Interviewer: The target is the bacterial large ribosomal subunit protein uL24: MKMYRIRKDDKVMVIAGKDAGKIGKVLKILRKKDRVLVEKTNMVKRHMRPNPYAQQPGGIVEKEMPIHVSNVMVVCSACGKATRVGYKTIESEGKEKKVRFCKKCNEVME

The starting nanobody is: DVQLQASGGGSVQAGGSLRLSCVASQNISNFLLMGWYRQVPGSQRERVALIVDDRLNYAGSVEGRFTISRDNAKNSIYLQMNNLKPEDSAVYYCRAYNSYDYWGQGTQVTVSS

Predicted complex (target, then binder):
Amino acid sequence: MKMYRIRKDDKVMVIAGKDAGKIGKVLKILRKKDRVLVEKTNMVKRHMRPNPYAQQPGGIVEKEMPIHVSNVMVVCSACGKATRVGYKTIESEGKEKKVRFCKKCNEVME
Amino acid sequence: DVQLQASGGGSVQAGGSLRLSCVASQNISNFLLMGWYRQVPGSQRERVALIVDDRLNYAGSVEGRFTISRDNAKNSIYLQMNNLKPEDSAVYYCRAYNSYDYWGQGTQVTVSS
Repeated sequence: MKMYRIRKDDKVMVIAGKDAGKIGKVLKILRKKDRVLVEKTNMVKRHMRPNPYAQQPGGIVEKEMPIHVSNVMVVCSACGKATRVGYKTIESEGKEKKVRFCKKCNEVME
Repeated sequence: DVQLQASGGGSVQAGGSLRLSCVASQNISNFLLMGWYRQVPGSQRERVALIVDDRLNYAGSVEGRFTISRDNAKNSIYLQMNNLKPEDSAVYYCRAYNSYDYWGQGTQVTVSS
């Protein structure tokens, strides 16, 4: 399986559209659509019906909607800068392993 | 550490123009994000105009009237505001992002009918 440049729990910045400039954590990756859900980003309001069996009173809730991966950049955990992800092969436990790295600080990214 | 100093606010009548300036204390030419937000008391700051990864991004309410620009030699960003409306009245804040998120103190813009 090819390594995807964005992973769940990555910190990302939205770089285009109405949410440009927002920073959030990746909640879910929709690989087939090349989209991600980013925490508190691209929000919509949805009316939720009351559910007395779950003790939910209902009302208006906000939910994240998917954003195309081309509209986000990963924020490196090591240097804190938004970066484009590179790939390199390292030796780990006697095996070659392909890993992401930050193109700005050259630190390996998990 | 980067400090941002915003200036150029003031009072104008509707239809008027203002030019905001934001001077950084150090080189910001390679920052990922630079731009302007605004805030009316009791509301959250809202995006006005940004340069993100060298792309221009405007809020719909200001598109065609406002122009963001930068001068890397002066470590400054600007917001040219034309055809101002009373709805544009707010405190305008400049922002820059690299390793950290930097904000200026803001400059007041007041547009009267």

Designer: Every structure and outcome here is a computed prediction, with no binding measurements behind it.

Interviewer: Numbering sequentially along each chain, is there any binding penalty from swapping the binder's Leu50 to Trp?

Designer: Yes, a large predicted penalty. Leu50, in CDR2, rests against the target's Ala20, and with tryptophan no reliable bound arrangement emerges. The double ring is probably too bulky for that spot, so leucine stays.

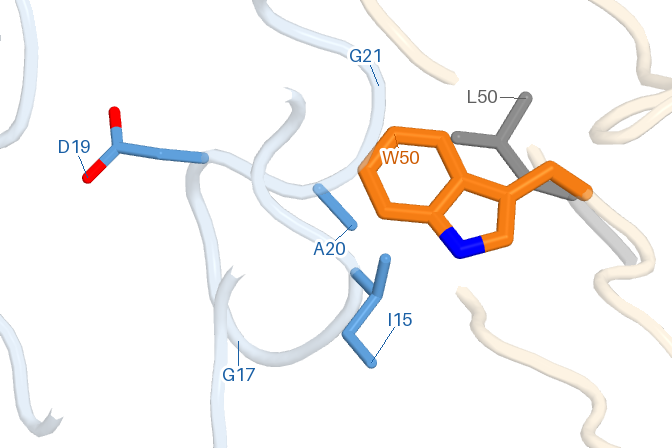
Leu50 to Trp overlaid on the earlier pose, with the old side chain gray, the new one orange and target residues including Ala20 blue. Dashes in these pictures mark polar contacts in a single prediction; only those that persist from model to model count as bonds in the text.

Interviewer: What would you expect Ser99 to Asp to do to binding strength, if anything?

Designer: It is predicted to strengthen it. In CDR3, Ser99 only grazes the target's Cys79, Gly80 and Lys81, and aspartate grazes just Cys79 and Gly80. Those contacts don't explain the gain, though a negative charge near Lys81 may help. Asp99 enters the working design.

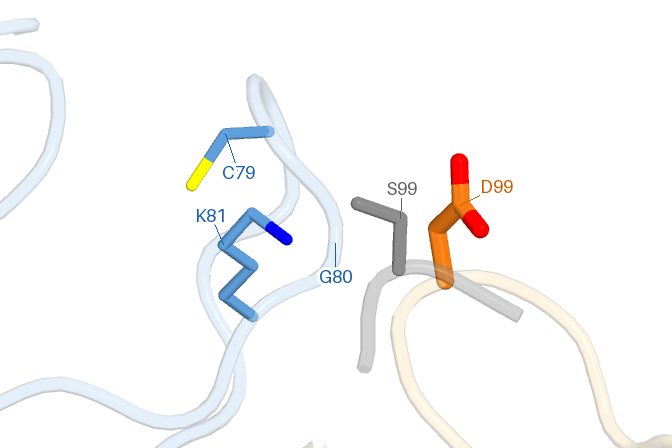
Ser99 to Asp beside the target's Cys79, Gly80 and Lys81.

Interviewer: Weaker or stronger: the binder with Asp53 to Trp?

Designer: Much weaker, by prediction. Asp53 in CDR2 lightly brushes the target's Met73 and Arg84, while the tryptophan variant cannot be placed with confidence. A small acid plausibly suits the neighborhood of that arginine better than a large neutral ring. Asp53 stays.

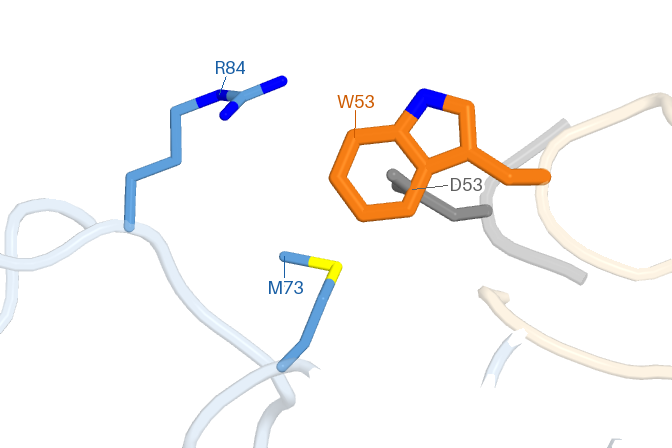
Asp53 to Trp with the target's Met73 and Arg84.

Interviewer: Could Asn98 to Tyr boost affinity for the target?

Designer: Yes, a boost is predicted. Asn98 in CDR3 hardly reaches the target's Gly80 and Lys81, whereas tyrosine lies against Lys81 and hydrogen-bonds to it. Tyrosine likely suits lysine because it offers both a ring for the hydrocarbon stem and a polar group. The binder's Asp53 also gains contact with the target's Ile15. Tyr98 is carried forward.

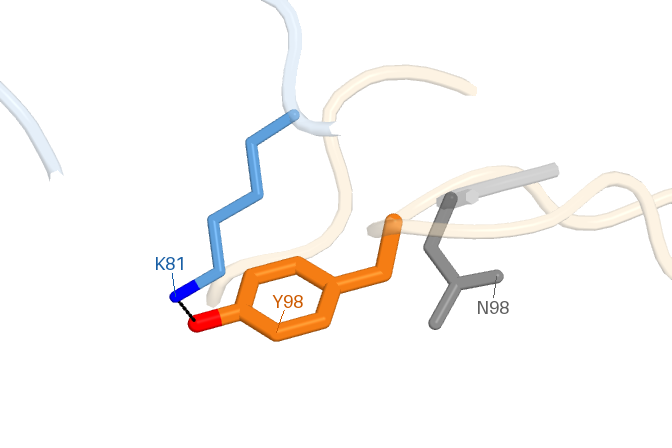
Asn98 to Tyr next to the target's Lys81.

Interviewer: Is Tyr97 to Ile tolerated without loss of affinity?

Designer: No, predicted affinity falls sharply. Tyr97 in CDR3 presses on the target's Met13 and Ile23 and hydrogen-bonds to its Gly80 backbone. Isoleucine yields no convincing complex, perhaps because a shorter, branched side chain cannot span that surface. The working design keeps tyrosine.

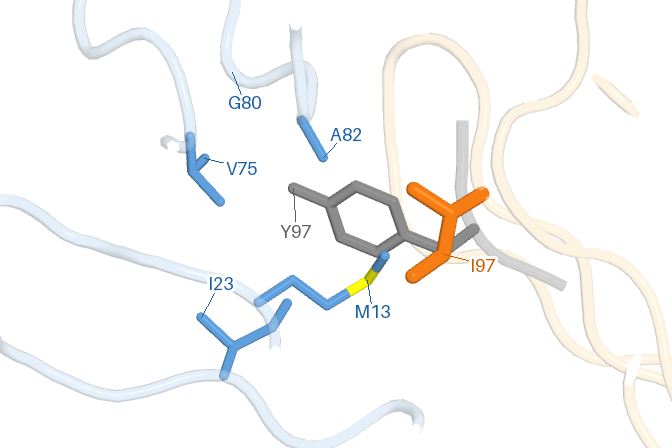
Tyr97 to Ile among target residues including Met13, Ile23 and Gly80.

Interviewer: What happens to binding when the binder carries Arg55 to Lys?

Designer: It is expected to stay about level. Neither side chain makes a lasting target contact from this CDR2 position, and both are positive, so little seems to change. The swap is not kept.

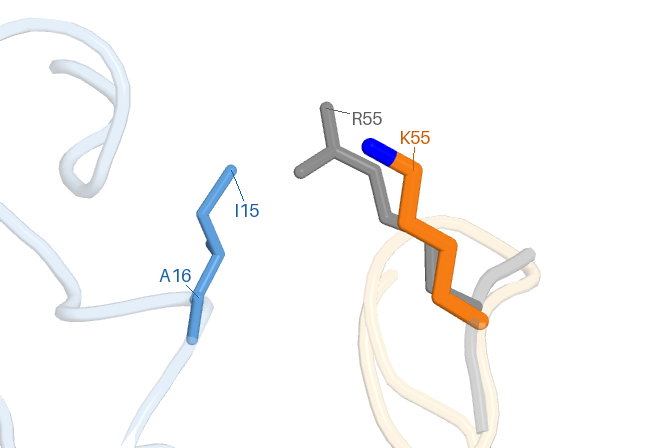
Arg55 to Lys with the target's Ile15 and Ala16.

Interviewer: Any binding penalty from Leu32 to Phe?

Designer: None; the prediction is a bonus. Leu32 in CDR1 sits against the target's Met13 and Ala82. Phenylalanine keeps those contacts and extends to Ile15 and Met73, so the ring appears to cover this hydrophobic patch more fully. Although the binder's Asp53 loses its contact with Ile15, Phe32 joins Tyr98 and Asp99 in the working design.

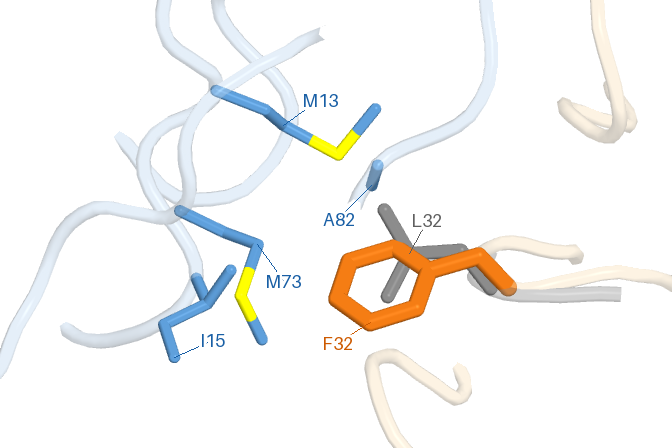
Leu32 to Phe amid the target's Met13, Ile15, Met73 and Ala82.

Interviewer: What effect on binding would you expect from Leu50 to Thr?

Designer: A severe weakening is predicted. Threonine only skims the target's Ala20, where leucine makes firm contact, suggesting it is too short or too polar. Elsewhere, the binder's Arg55, Asn57 and Tyr97 gain packing with the target's Ile15, Ala20 and Gly80, respectively, but that doesn't compensate. Leu50 remains.

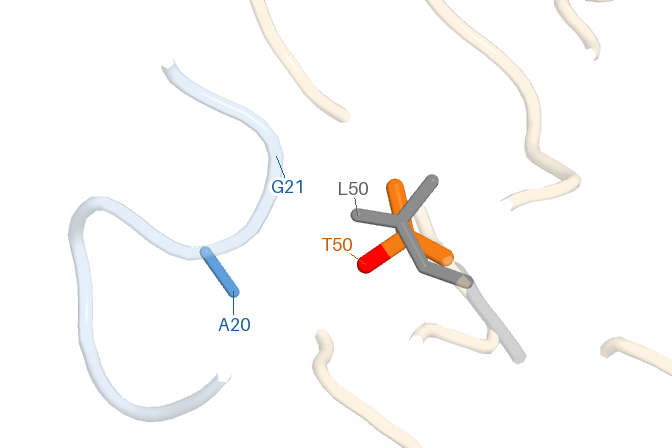
Leu50 to Thr beside the target's Ala20 and Gly21.

Interviewer: Weaker or stronger with Asp99 to Glu?

Designer: Neither, as modelled. In the working design, Asp99 now leans on the target's Lys81, while glutamate only brushes Cys79, Gly80 and Lys81. Keeping the negative charge may matter more than the exact fit. Asp99 stays.

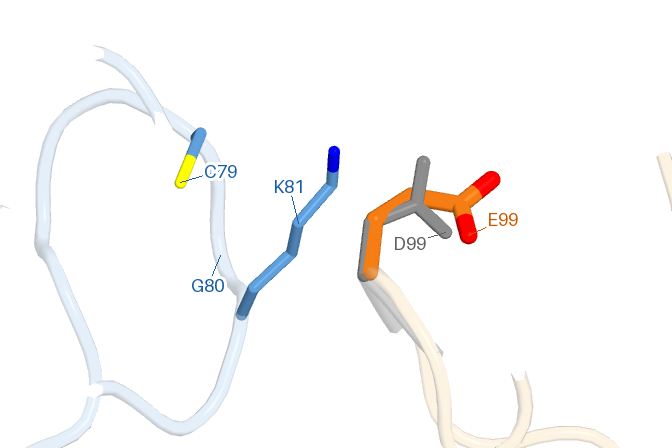
Asp99 to Glu with the target's Cys79, Gly80 and Lys81.

Interviewer: Could Asn57 to Met boost binding?

Designer: No, it is predicted to reduce binding. Asn57 in CDR2 hydrogen-bonds to the target's Gly17 backbone, and methionine trades that for packing against Ala20. The binder's Arg47 shifts its backbone hydrogen bond from the target's Lys18 to Gly17. The binder's Arg55 also gains a bond to the target's Ile15 backbone, while the binder's Leu33 loses touch with the target's Gly21. The small amide seems to support a better arrangement along this loop, and it is retained.

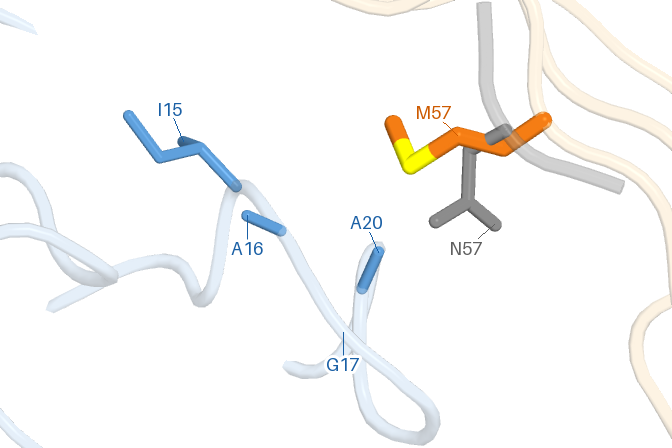
Asn57 to Met near the target's Ile15, Ala16, Gly17 and Ala20.

Interviewer: Is Asp99 to Arg tolerated without loss of affinity?

Designer: No, affinity is predicted to drop. Arginine still lies against the target's Lys81 and even adds a hydrogen bond to its Cys79 backbone, so the contacts alone don't account for the loss. Repulsion from Lys81 is a plausible cause, consistent with both acids faring better. The swap is dropped.

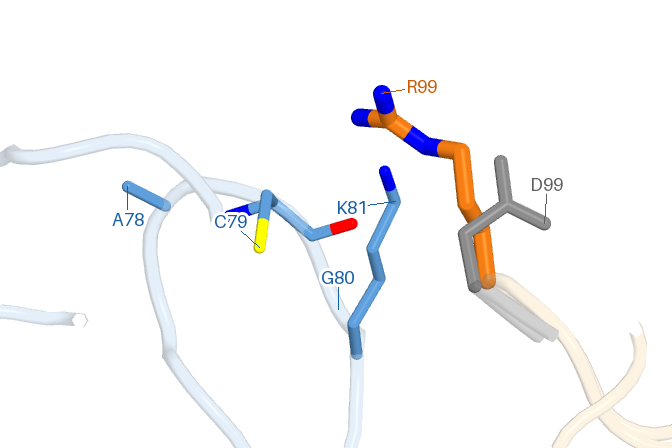
Asp99 to Arg alongside the target's Ala78, Cys79, Gly80 and Lys81.

Interviewer: What happens to binding with Asn57 to Tyr?

Designer: It is expected to deteriorate. Tyrosine gives up the bond to the target's Gly17, bonds to its Ile15 backbone instead, and rests on Ala16 and Ala20. The binder's Arg47 picks up a bond to the Gly17 backbone, but the binder's Leu50 loses Ala20. As in the methionine round, added packing apparently cannot replace what asparagine provides, so Asn57 stays.

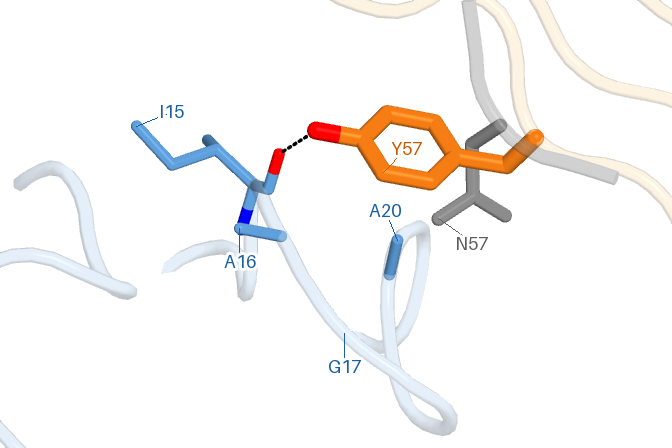
Asn57 to Tyr with the target's Ile15, Ala16, Gly17 and Ala20.

Interviewer: Any penalty from Val52 to Ile?

Designer: None predicted, and no bonus either. Val52 in CDR2 contacts the target's Ile15, and isoleucine reaches Ala20 as well. There seems to be room for the extra carbon but little reward for it. The working design keeps valine.

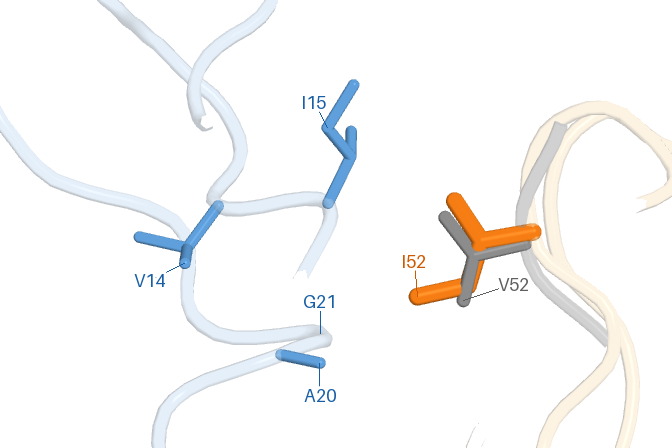
Val52 to Ile near target residues including Ile15 and Ala20.

Interviewer: What would you expect Leu33 to Pro to do to binding?

Designer: Weaken it greatly, going by the prediction. Proline keeps this CDR1 position's contacts with the target's Met13 and Gly21, but the binder's Phe32 loses the target's Ile15 and Met73, and the binder's Arg47 loses its bond to the target's Lys18 backbone. Proline restricts the backbone and lacks an amide hydrogen, so it may distort the loop that positions Phe32. Leu33 stays.

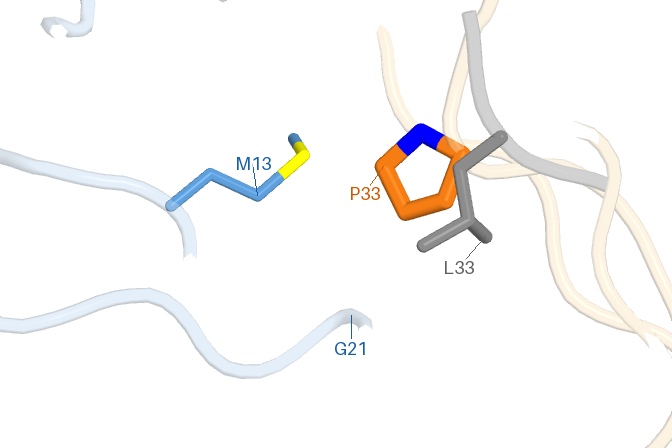
Leu33 to Pro beside the target's Met13 and Gly21.

Interviewer: Weaker or stronger: the binder with Tyr97 to Phe?

Designer: Neither; computed binding is about the same. Phenylalanine loses the hydrogen bond to the target's Gly80, keeps Met13 and Ile23, and adds contact with Val75 and Lys81. The binder's Leu33 also slips off the target's Gly21. Alongside the isoleucine round, this suggests that the aromatic ring matters more than the hydroxyl. Tyr97 is retained.

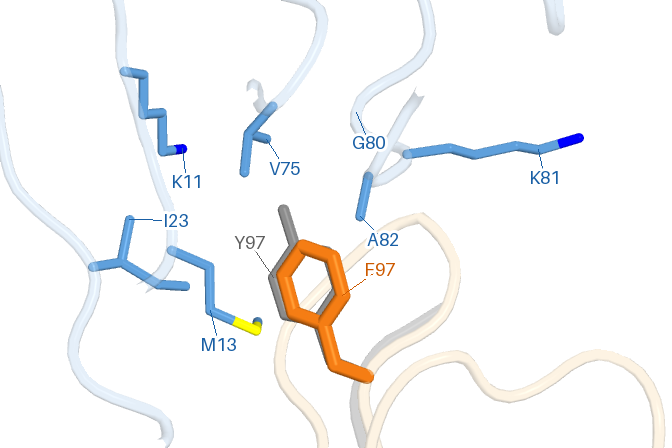
Tyr97 to Phe among target residues including Met13, Ile23, Val75 and Lys81.

Interviewer: Could Leu50 to Tyr boost affinity?

Designer: No, predicted binding drops sharply. Leucine's fit against the target's Ala20 gives way to a complex too uncertain to interpret. As with tryptophan, a large ring may crowd the target's loop, and the swap is left out.

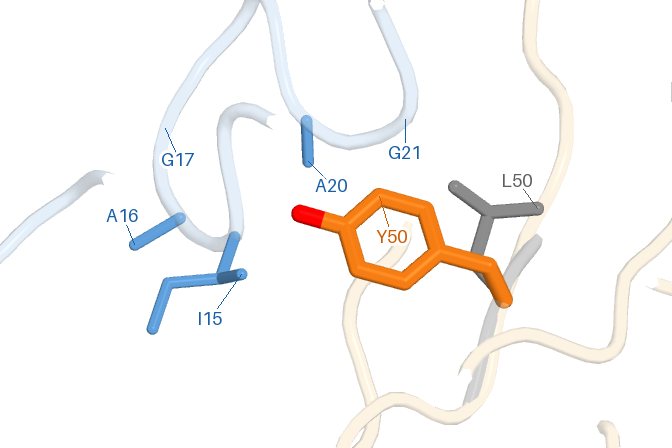
Leu50 to Tyr overlaid on the earlier pose, near target residues including Gly17, Ala20 and Gly21.

Interviewer: Is Leu50 to Asn tolerated without loss of affinity?

Designer: No, a large loss is expected, and the variant has no dependable placement on the target. Asparagine is close to leucine in size but polar, so it is probably a poor partner for the methyl group of the target's Ala20. Together, the swaps here suggest that both size and hydrophobicity matter. Leu50 stays.

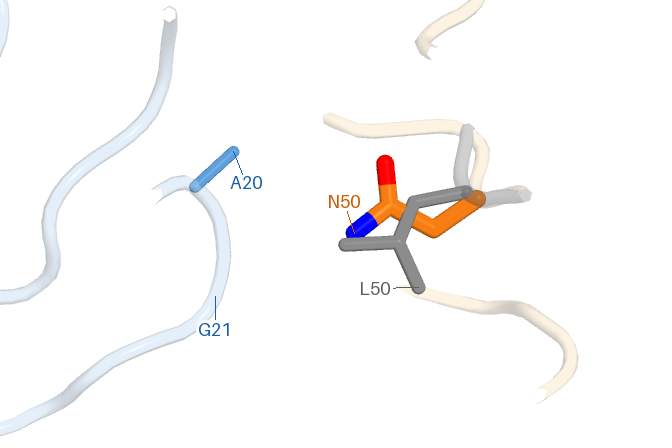
Leu50 to Asn overlaid on the earlier pose, beside the target's Ala20 and Gly21.

Interviewer: Which design comes out best overall?

Designer: The one carrying Leu32 to Phe, Asn98 to Tyr and Ser99 to Asp. It is predicted to bind far better than the starting nanobody, with a confidently modelled interface.

Its sequence is: DVQLQASGGGSVQAGGSLRLSCVASQNISNFFLMGWYRQVPGSQRERVALIVDDRLNYAGSVEGRFTISRDNAKNSIYLQMNNLKPEDSAVYYCRAYYDYDYWGQGTQVTVSS

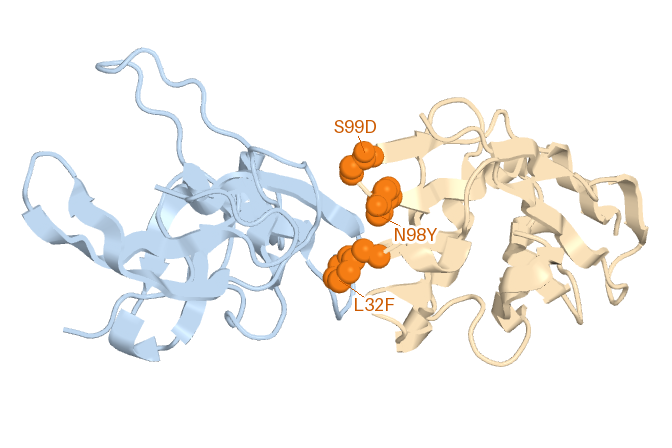
The whole final complex, with the target pale blue, the binder pale orange and the binder's changed side chains, Phe32, Tyr98 and Asp99, as orange spheres.

Interviewer: So what does this target want from a binder?

Designer: The predictions favor hydrophobic cover for the target's Met13, Ile15, Ile23 and Met73. On the binder, that means phenylalanine at 32, leucine at 33, valine or isoleucine at 52, and tyrosine or phenylalanine at 97. They also favor leucine at 50 against the target's Ala20, and tyrosine at 98 with an acid at 99 beside the target's Lys81.

Polar contacts complete the modelled interface. The binder's Asn57, framework Arg47 and CDR3 Arg95 hydrogen-bond to the target's backbone at Gly17, Lys18 and Gly21, respectively, though no swap tests either arginine. The binder's Asp53 forms a salt bridge with the target's Arg84.

In the binder, the predictions argue against large rings or polar side chains at 50, proline at 33, tryptophan at 53, methionine or tyrosine at 57, isoleucine at 97 and arginine at 99.